# Refining an antibody Fv against a DUF5615 domain protein

The target was a DUF5615 domain-containing protein from the Terrabacteria group, possibly one domain of it: MKLLLDEMWPPDIAVQLRRHGHDVDAVAARADFRTQPDPVVWAVAQHEARVIVTENVPDFRQMALEYQSQGRVHAGLIFTNNRRHPRHDRRTAGRLVTALLALLASTAVMTGREHWLD

The starting binder was an antibody Fv: VH: QVQLQQSGAEVKKPGESLKISCKGSGYTFTDNEIGWVRQMPGKGLEWMGIINPYYDLIRYSPSFQGQVTISADKSISTAYMQWSSLKASDTAMYYCARLGSYGDDDDDDDDEDAIDIWGQGTMVTVSS VL: DIQMTQSPSTLSASVGDRVTITCRASQSIDDDLAWYQQKPGKAPKLLIYQASNLYSGVPSRFSGSESGTEFTLTISSLQPDDFATYYCQQYYSMSRTFGQGTKLEIK

In silico complex, binder last:
């Protein structure tokens, strides 16, 4: 499973996950599409077969539905929100690393699916 | 006392650049995200984008992507909005906005993303 | 983007009246909705967050409620200070969309 963190996530999360041997990238760390609109992030994620980690549920869900309506299978979506993982809390980055490591260690299949991060 | 103090009104010509500021005081600036809201004359409120000043993470509303630059200098507790080339249609009131954080409560309920503190606004007038 | 449809656009009422203002989301936003009050020439002020929670210092005559994707701001007995424009905002998605506003005027 390969991940792409959207631009609202600190790049250090990706750094920590890569230290544990996982293929994780962050929009905030890539100069080629930092500040790019969500359709660009979506297209890159599908091209690279990356599961997107995002708080932007409505927009990415809509893009996934459109993709599926064309008979295509997307790489997967991992959702969170401010209630589950508060952005103002300095501990959130470390907790996200722990949660994503648990998911990456599981046998979960994300292809064509949505998953809410605990 | 928690405040967002914005820079003064601006009168500009089309094609000119502009940078307006929003200084936070009375709280730890990096503890809260700062948003920007446009209000065109006689119109409603429009969300423009947000910055997390601790991580320097920025997200624009789709309507404003590529139209403005949001930034912050946390060493002076200040957020900025910048235009490289103003248009007459940029004439508006611009508010900076502090997004509420989880209160002093340690509960896992942290959904106070409403705007709890507004700046006084910066009127930008762009005309020939 | 999530659309927020606010109604009515303009409401005329008298001091002491009970008024309701409605905001409808184009999709589910849980209770991630705020109400703001704005007087002419002034910055908006937060009234209600999380659909129904009264912000500190806001008079108890203001209340918020939700039913599905419909959200209602109620003022139980209008005071002279309440004549203003009211906006809802969803903050469920990153677009953080405002309603168009309701201008509450003296009848």
């Amino acid at each position: 499973m390969k991940l792409l963190l959207d631009e609202m996530w600190p790049p250090d999360i990706a750094v920590q996950l890569r230290r544990h041997g996982h293929d994780v990238d962050a929009v905030a760390a890539r100069a080629d599409f930092r500040t790019q609109p969500d359709p660009v992030v979506w297209a890159v994620a599908q091209h690279e077969a990356r599961v997107i980690v995002t708080e932007n549920v409505p927009d990415f869900r809509q893009m996934a539905l459109e993709y599926q309506s064309q008979g295509r299978v997307h790489a997967g979506l991992i959702f969170t929100n401010n209630r589950r993982h508060p952005r103002h809390d300095r501990r959130t980055a470390g907790r996200l690393v722990t949660a994503l490591l648990a998911l990456l260690a599981s046998t979960a299949v994300m292809t064509g699916r949505e998953h809410w991060l605990d | 006392q928690v405040q967002l103090q914005q820079s003064g009104a601006e009168v500009k010509k089309p094609g000119e650049s502009l940078k307006i500021s929003c200084k936070g005081s009375g709280y730890t600036f990096t503890d809260n995200e700062i948003g920007w809201v446009r209000q065109m004359p006689g119109k409603g409120l429009e969300w423009m984008g947000i910055i997390n000043p601790y991580y320097d993470l920025i997200r624009y509303s789709p309507s404003f992507q590529g139209q403005v630059t949001i930034s912050a200098d946390k060493s002076i507790s200040t957020a900025y909005m910048q235009w490289s080339s103003l248009k007459a249609s940029d004439t508006a009131m611009y508010y900076c906005a502090r997004l509420g954080s989880y209160g002093d409560d340690d509960d896992d309920d942290d959904d106070e993303d409403a705007i709890d503190i507004w700046g006084q606004g910066t009127m930008v007038t762009v005309s020939s | 983007d999530i659309q927020m449809t606010q109604s009515p656009s303009t409401l005329s009422a008298s001091v002491g009246d009970r008024v309701t203002i409605t905001c409808r989301a184009s999709q589910s936003i849980d209770d991630d909705l705020a109400w703001y009050q704005q007087k002419p020439g002034k910055a908006p002020k937060l009234l209600i967050y999380q659909a129904s929670n009264l912000y500190s210092g806001v008079p108890s005559r203001f209340s918020g409620s939700e039913s599905g994707t419909e959200f209602t701001l109620t003022i139980s007995s209008l005071q002279p200070d309440d004549f203003a424009t009211y906006y809802c905002q969803q903050y469920y998605s990153m677009s953080r969309t405002f309603g168009q506003g309701t201008k509450l005027e003296i009848k």

All structures and binding outcomes described here were computed, not measured. Numbering runs sequentially along each chain rather than by an antibody scheme. Binder residues carry the prefix VH or VL, and unprefixed residues belong to the target.

The site consisted mostly of loops. A basic stretch containing Arg83, Arg87, His88 and Arg90 faced several of the binder's acidic side chains. Met8, Trp9 and Pro10 offered a nonpolar patch to CDR-H2, with the acidic Glu7 and Asp38 nearby, while helical Pro58 lay against CDR-L3. Each trial modified the incumbent, the best design up to that point, and was compared with it.

## Trial 1: VH Y54W and VL S93R

Introducing VH Y54W and VL S93R lowered the predicted affinity for the target. VH Tyr54, in CDR-H2, had packed against Arg90, and VL Ser93, in CDR-L3, against Pro58. Both replacements were bulkier, and one added a positive charge. The variant could not be placed reliably on the target, so neither could be singled out. The starting design remained the incumbent.

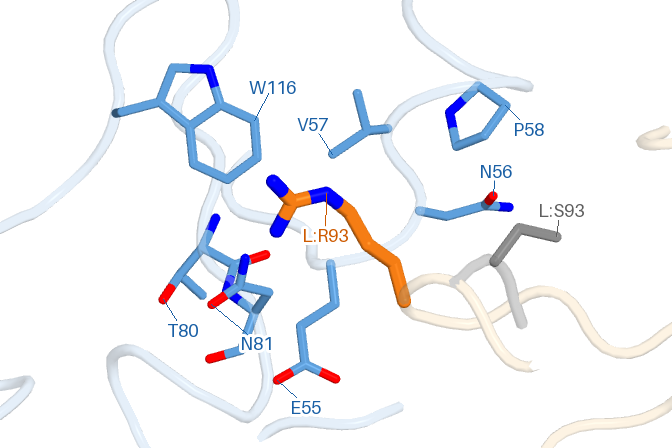
VL S93R near Val57, Pro58 and Trp116, with the variant overlaid on the earlier pose, the old side chain gray, the new one orange and target residues blue. Only one of the repeated predictions is pictured each time, with dashes for its possible hydrogen bonds; some don't hold up in repeat predictions, and the text doesn't count them.

## Trial 2: VH L57I and VH D110T

The predicted verdict on VH L57I with VH D110T was reduced binding. VH Leu57 had covered Met8, Trp9 and Pro10, whereas VH Asp110, in CDR-H3, only grazed Asn82, Arg83 and Pro86. Isoleucine branches closer to the backbone than leucine and may have fitted the nonpolar patch less well, but no dependable pose emerged to test that idea. Both substitutions were discarded.

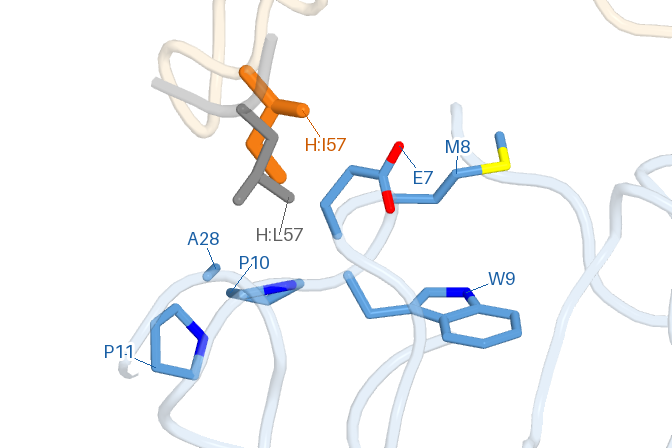
VH L57I beside Met8, Trp9 and Pro10.

## Trial 3: VH D111G

VH D111G made the Fv a much tighter predicted binder than the incumbent. VH Asp111, in CDR-H3, had formed a salt bridge with Arg83, and the glycine made no lasting contact. However, VH Tyr102, in the same loop, now packed against Asn82, Arg83 and Pro86. Removing one charge from a long run of aspartates, and adding backbone flexibility, may have let the loop settle into a better fit that outweighed the lost ion pair. This variant became the incumbent.

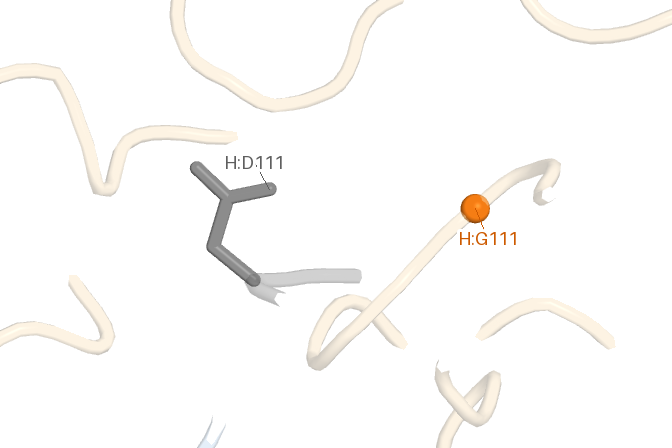
VH D111G, with the old binder overlaid on the new pose and no target residue near enough to draw.

## Trial 4: VH S101H, VL D31Q and VL S93N

With VH S101H, VL D31Q and VL S93N, the binder was predicted to bind more weakly than the incumbent. VH His101 packed on His88 as the serine had, and VL Asn93 kept the Pro58 contact while adding a hydrogen bond to Asp59. In CDR-L1, neutral VL Gln31 lost the aspartate's salt bridge to Arg83. That loss was a plausible cause, although it was not isolated. None of the three was kept.

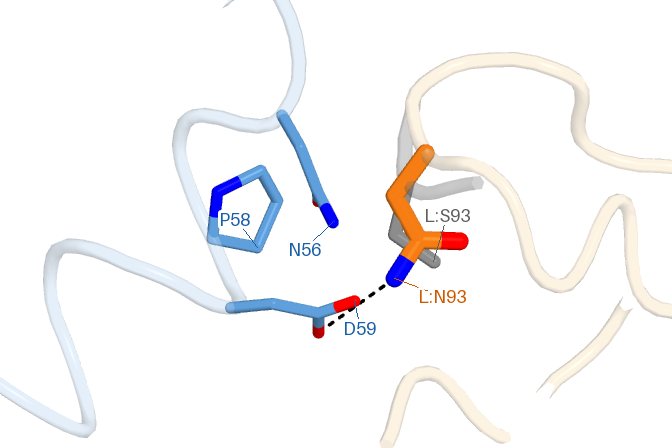
VL S93N with Asn56, Pro58 and Asp59.

## Trial 5: VH Y54N

Introducing VH Y54N lowered the predicted affinity. The tyrosine had packed against Arg90, but the shorter asparagine held no steady contact with the target. An aromatic ring offers a broad face to arginine's aliphatic stem and flat guanidinium group, which a small amide probably could not replace. The tyrosine stayed.

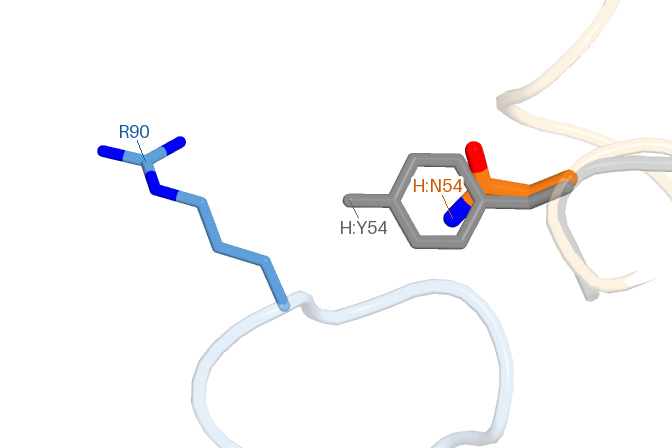
VH Y54N next to Arg90.

## Trial 6: VH G111D and VL M94L

The computed verdict on VH G111D with VL M94L was greatly reduced binding. The first reversed the favorable substitution of trial 3, and the second put a branched side chain where flexible VL Met94 had packed on Asn56. The binding pose became uncertain. The reversal alone could have explained much of the decline, leaving the leucine's effect unclear. The incumbent stood.

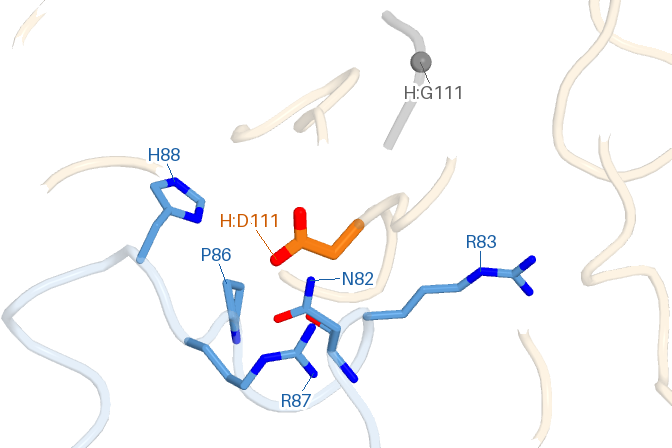
VH G111D near Asn82, Arg83 and Arg87, with the variant overlaid on the earlier pose.

## Trial 7: VH Y54W, VL S93R and VL S95T

Together, VH Y54W, VL S93R and VL S95T made the Fv a tighter predicted binder. VH Trp54 preserved the packing on Arg90. VL Arg93 left Pro58 to reach Val57, Asn81 and Trp116, and hydrogen-bonded to the backbone of Thr80. VL Thr95 packed on Pro58, where the serine at that position had made no steady contact. Elsewhere, VH Asn52 gained a hydrogen bond to the Arg87 backbone, VH Arg59 a salt bridge to Asp59, and VL Met94 packing against Arg87.

Two of these substitutions had fared poorly in trial 1, so their value apparently depended on VH Gly111, VL Thr95 or both. All three were carried forward.

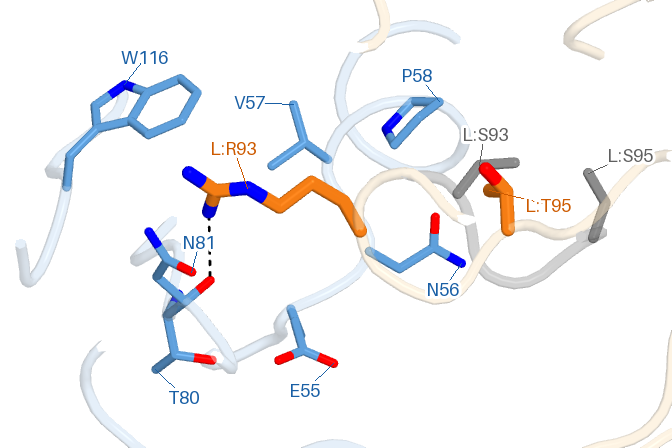
VL S93R and VL S95T near Val57, Pro58, Thr80, Asn81 and Trp116, with the old binder overlaid on the new pose.

## Trial 8: VH S101R

With VH S101R, the binder was predicted to bind more strongly than the incumbent. The arginine, in CDR-H3, retained the serine's packing on His88 and added a hydrogen bond to it. Its reach and hydrogen-bond donors probably supplied what serine and histidine, which only packed there, had not. The substitution was retained.

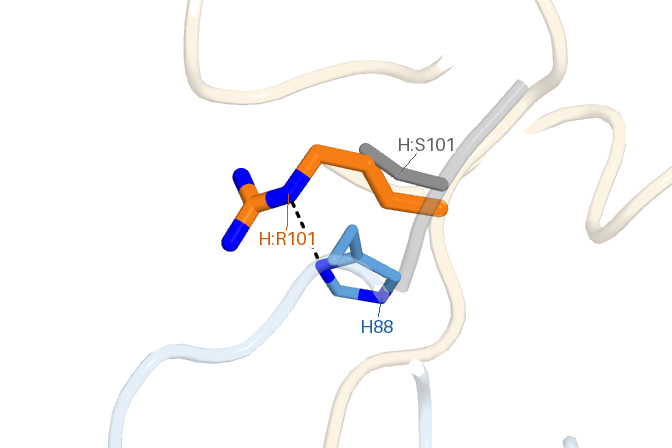
VH S101R beside His88.

## Trial 9: VH N52T and VH I58P

Introducing VH N52T and VH I58P into CDR-H2 sharply lowered the predicted affinity. VH Thr52 lost the asparagine's hydrogen bond to the Arg87 backbone and merely brushed Arg87 and His88. VH Pro58 lost the isoleucine's marginal contact with Glu7 and Met8. VH Gln65 gained packing on Thr35, but Arg90 lost both its hydrogen bond to VH Thr30 and its salt bridge to VH Asp31. These wider changes suggested a shifted loop or pose, which either substitution could have caused. Both were dropped.

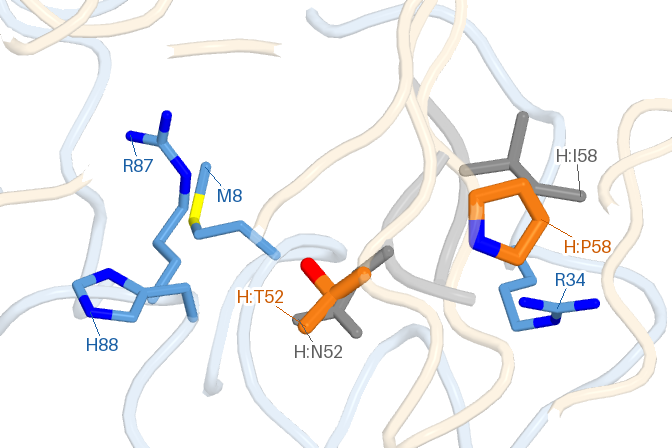
VH N52T and VH I58P with Met8, Arg34, Arg87 and His88.

## Trial 10: VL Q50Y

The predicted verdict on VL Q50Y was reduced binding. The tyrosine, in CDR-L2, kept the glutamine's hydrogen bond to Arg83 and added packing against it, while VL Arg96 no longer lay close to the like-charged Arg87. These changes looked favorable and did not explain the result. The incumbent was unchanged.

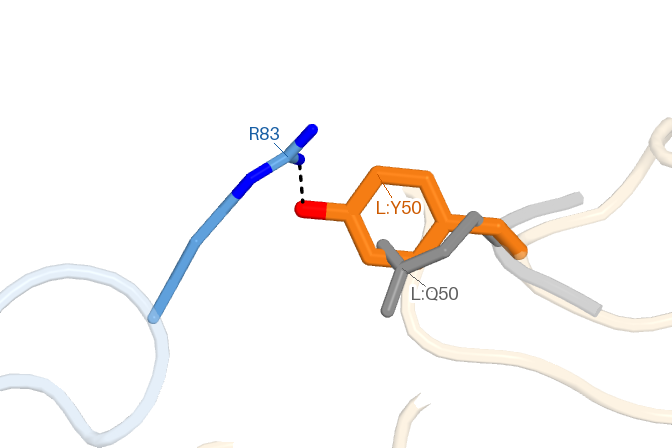
VL Q50Y beside Arg83.

## Trial 11: VH R101S and VL R93S

VH R101S with VL R93S made the Fv a much looser predicted binder. VH Ser101 still packed on His88 but lost the hydrogen bond. VL Ser93 fell back to Pro58, giving up Val57, Thr80, Asn81 and Trp116. VL Met94 also lost contact with Glu55, and VL Thr95 with Pro58, although VH Gln65 gained packing on Thr35. The decline exceeded the gain from VH S101R alone, suggesting that VL Arg93 contributed too. Both arginines stayed.

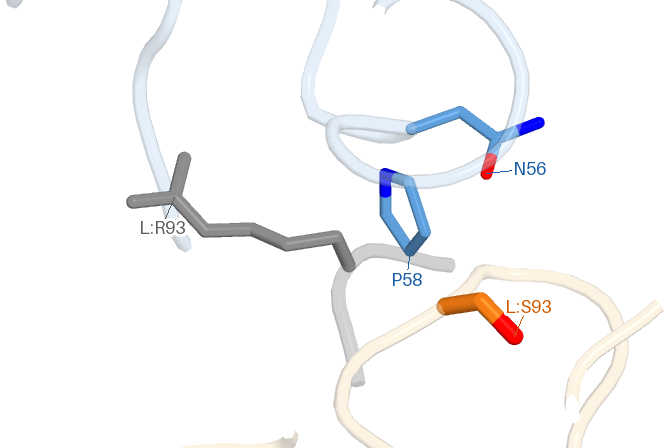
VL R93S near Asn56 and Pro58, with the old binder overlaid on the new pose.

## Trial 12: VL Q50R and VL Y92W

With VL Q50R and VL Y92W, the binder was predicted to bind more strongly than the incumbent. VL Trp92 packed on Val57 and Pro58 as the tyrosine had, and its larger ring may have covered these nonpolar residues better. VL Arg50 exchanged a hydrogen bond to Arg83 for packing against it. This brought two positive charges together, perhaps tolerably because VL Asp31 and VL Asp32 also paired with Arg83. Neither substitution could be credited separately, and both entered the incumbent.

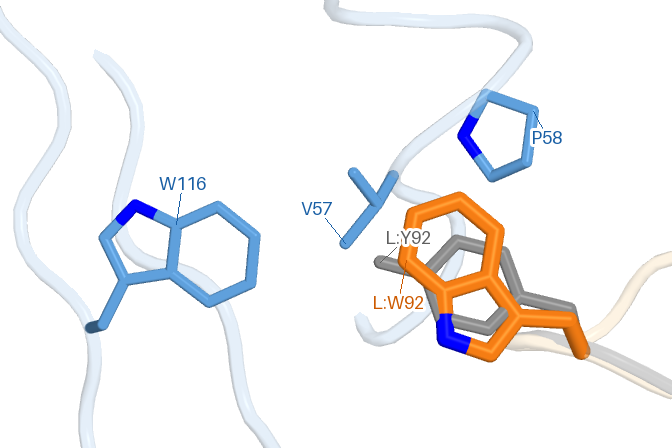
VL Y92W with Val57, Pro58 and Trp116.

## Trial 13: VH W54D

Introducing VH W54D greatly lowered the predicted affinity. The tryptophan had packed against Arg90. Although aspartate could in principle pair with an arginine, the variant had no well-defined pose. Together with trial 5, this implied that the position needed a broad aromatic surface more than a complementary charge. The tryptophan was kept.

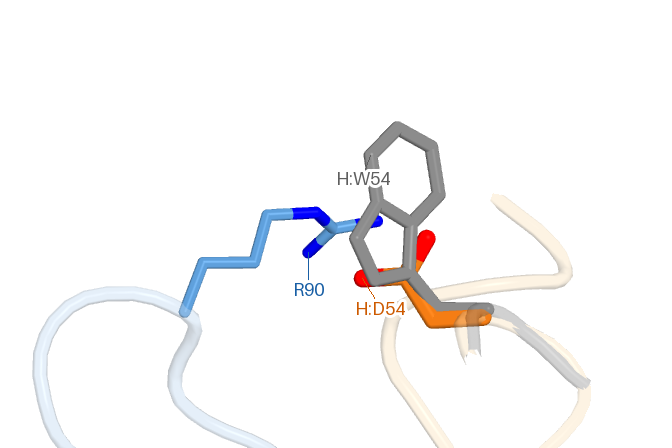
VH W54D near Arg90, with the variant overlaid on the earlier pose.

## Trial 14: VH Y55N, VH Y102T and VL D31E

The computed verdict on VH Y55N, VH Y102T and VL D31E was greatly reduced binding. VH Tyr55 had packed on Pro10. VH Tyr102 had packed on Asn82 and Arg83, with its backbone hydrogen-bonded to His88. VL Asp31 had paired with Arg83, and glutamate kept that charge on a longer side chain. Losing two aromatic rings was a plausible cause, but without a trustworthy pose the effects could not be apportioned. All three were rejected.

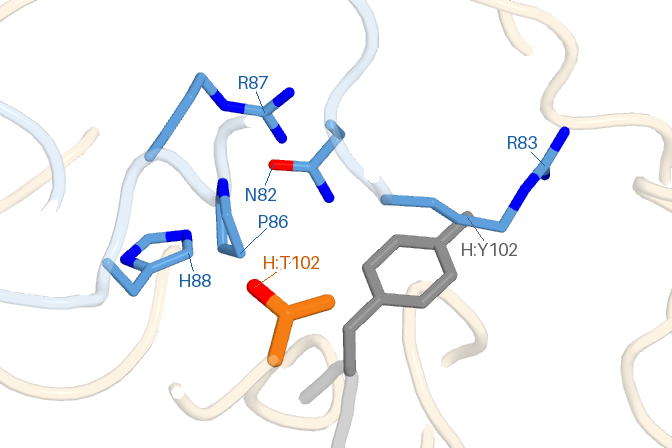
VH Y102T near Asn82, Arg83 and His88.

## Trial 15: VH Y102F, VH D113F and VL D31K

VH Y102F, VH D113F and VL D31K made the Fv a much looser predicted binder. The first removed only a hydroxyl from the ring lying against Asn82 and Arg83. The second removed the carboxylate that had hydrogen-bonded to Asn82 and paired with Arg87, and the third reversed the charge of a partner of Arg83. No reliable pose was obtained. The charge changes probably mattered most on this basic surface, though none was tested alone. The incumbent remained.

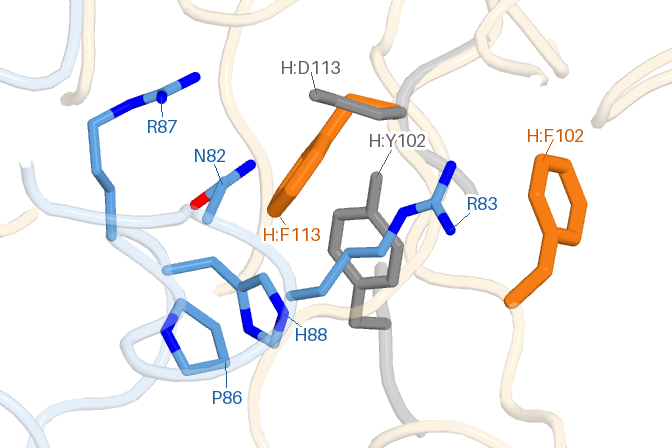
VH Y102F and VH D113F near Asn82, Arg83 and Arg87, with the variant overlaid on the earlier pose.

## The best design

The best design was the one from trial 12: VH: QVQLQQSGAEVKKPGESLKISCKGSGYTFTDNEIGWVRQMPGKGLEWMGIINPWYDLIRYSPSFQGQVTISADKSISTAYMQWSSLKASDTAMYYCARLGRYGDDDDDDDGEDAIDIWGQGTMVTVSS VL: DIQMTQSPSTLSASVGDRVTITCRASQSIDDDLAWYQQKPGKAPKLLIYRASNLYSGVPSRFSGSESGTEFTLTISSLQPDDFATYYCQQYWRMTRTFGQGTKLEIK

It carried VH Y54W, S101R and D111G, together with VL Q50R, Y92W, S93R and S95T. It was predicted to bind far better than the starting Fv, and its interface was modelled with confidence.

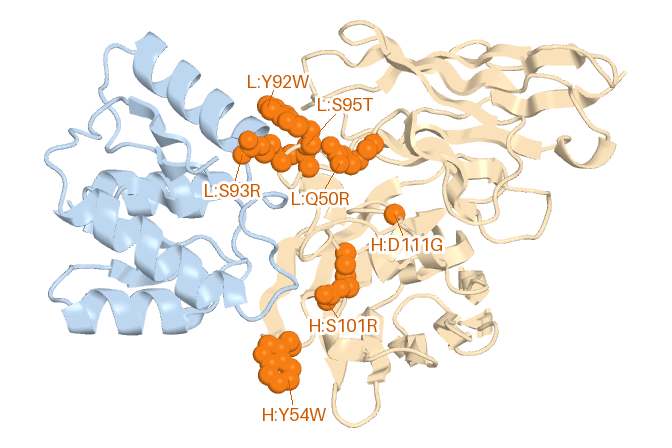
The whole final complex, with the target pale blue, the binder pale orange and side chains that differ from the start shown as orange spheres.

## What this target wants from a binder

On the basic stretch, the predictions favored a combination of acidic partners and aromatic packing. Arg83 paired with VL Asp31 and VL Asp32, Arg87 with VH Glu33 and VH Asp113, and Arg90 with VH Asp31. Single substitutions supported an aromatic ring at VH 54 against Arg90, arginine at VH 101 for His88, and glycine at VH 111, which apparently let VH Tyr102 reach Asn82 and Arg83.

Other preferences rested on grouped substitutions. The favored design had nonpolar VH Tyr55 and VH Leu57 on the patch from Met8 to Pro10, and VH Asn52 bonded to the Arg87 backbone. In CDR-L3, VL Trp92 and VL Thr95 covered Pro58, while the long, basic VL Arg93 reached Trp116 and paired with Asp118. VH Arg59, never varied, engaged Glu7, Asp38 and Asp59.

The predictions disfavored small polar or acidic residues at VH 54 and tyrosine at VL 50. Less directly, they warned against disturbing CDR-H2 or removing the charges at VL 31 and VH 113. Adding acid wherever an arginine lay nearby was not favored either, since aspartate fared worse than tryptophan at VH 54 and worse than glycine at VH 111.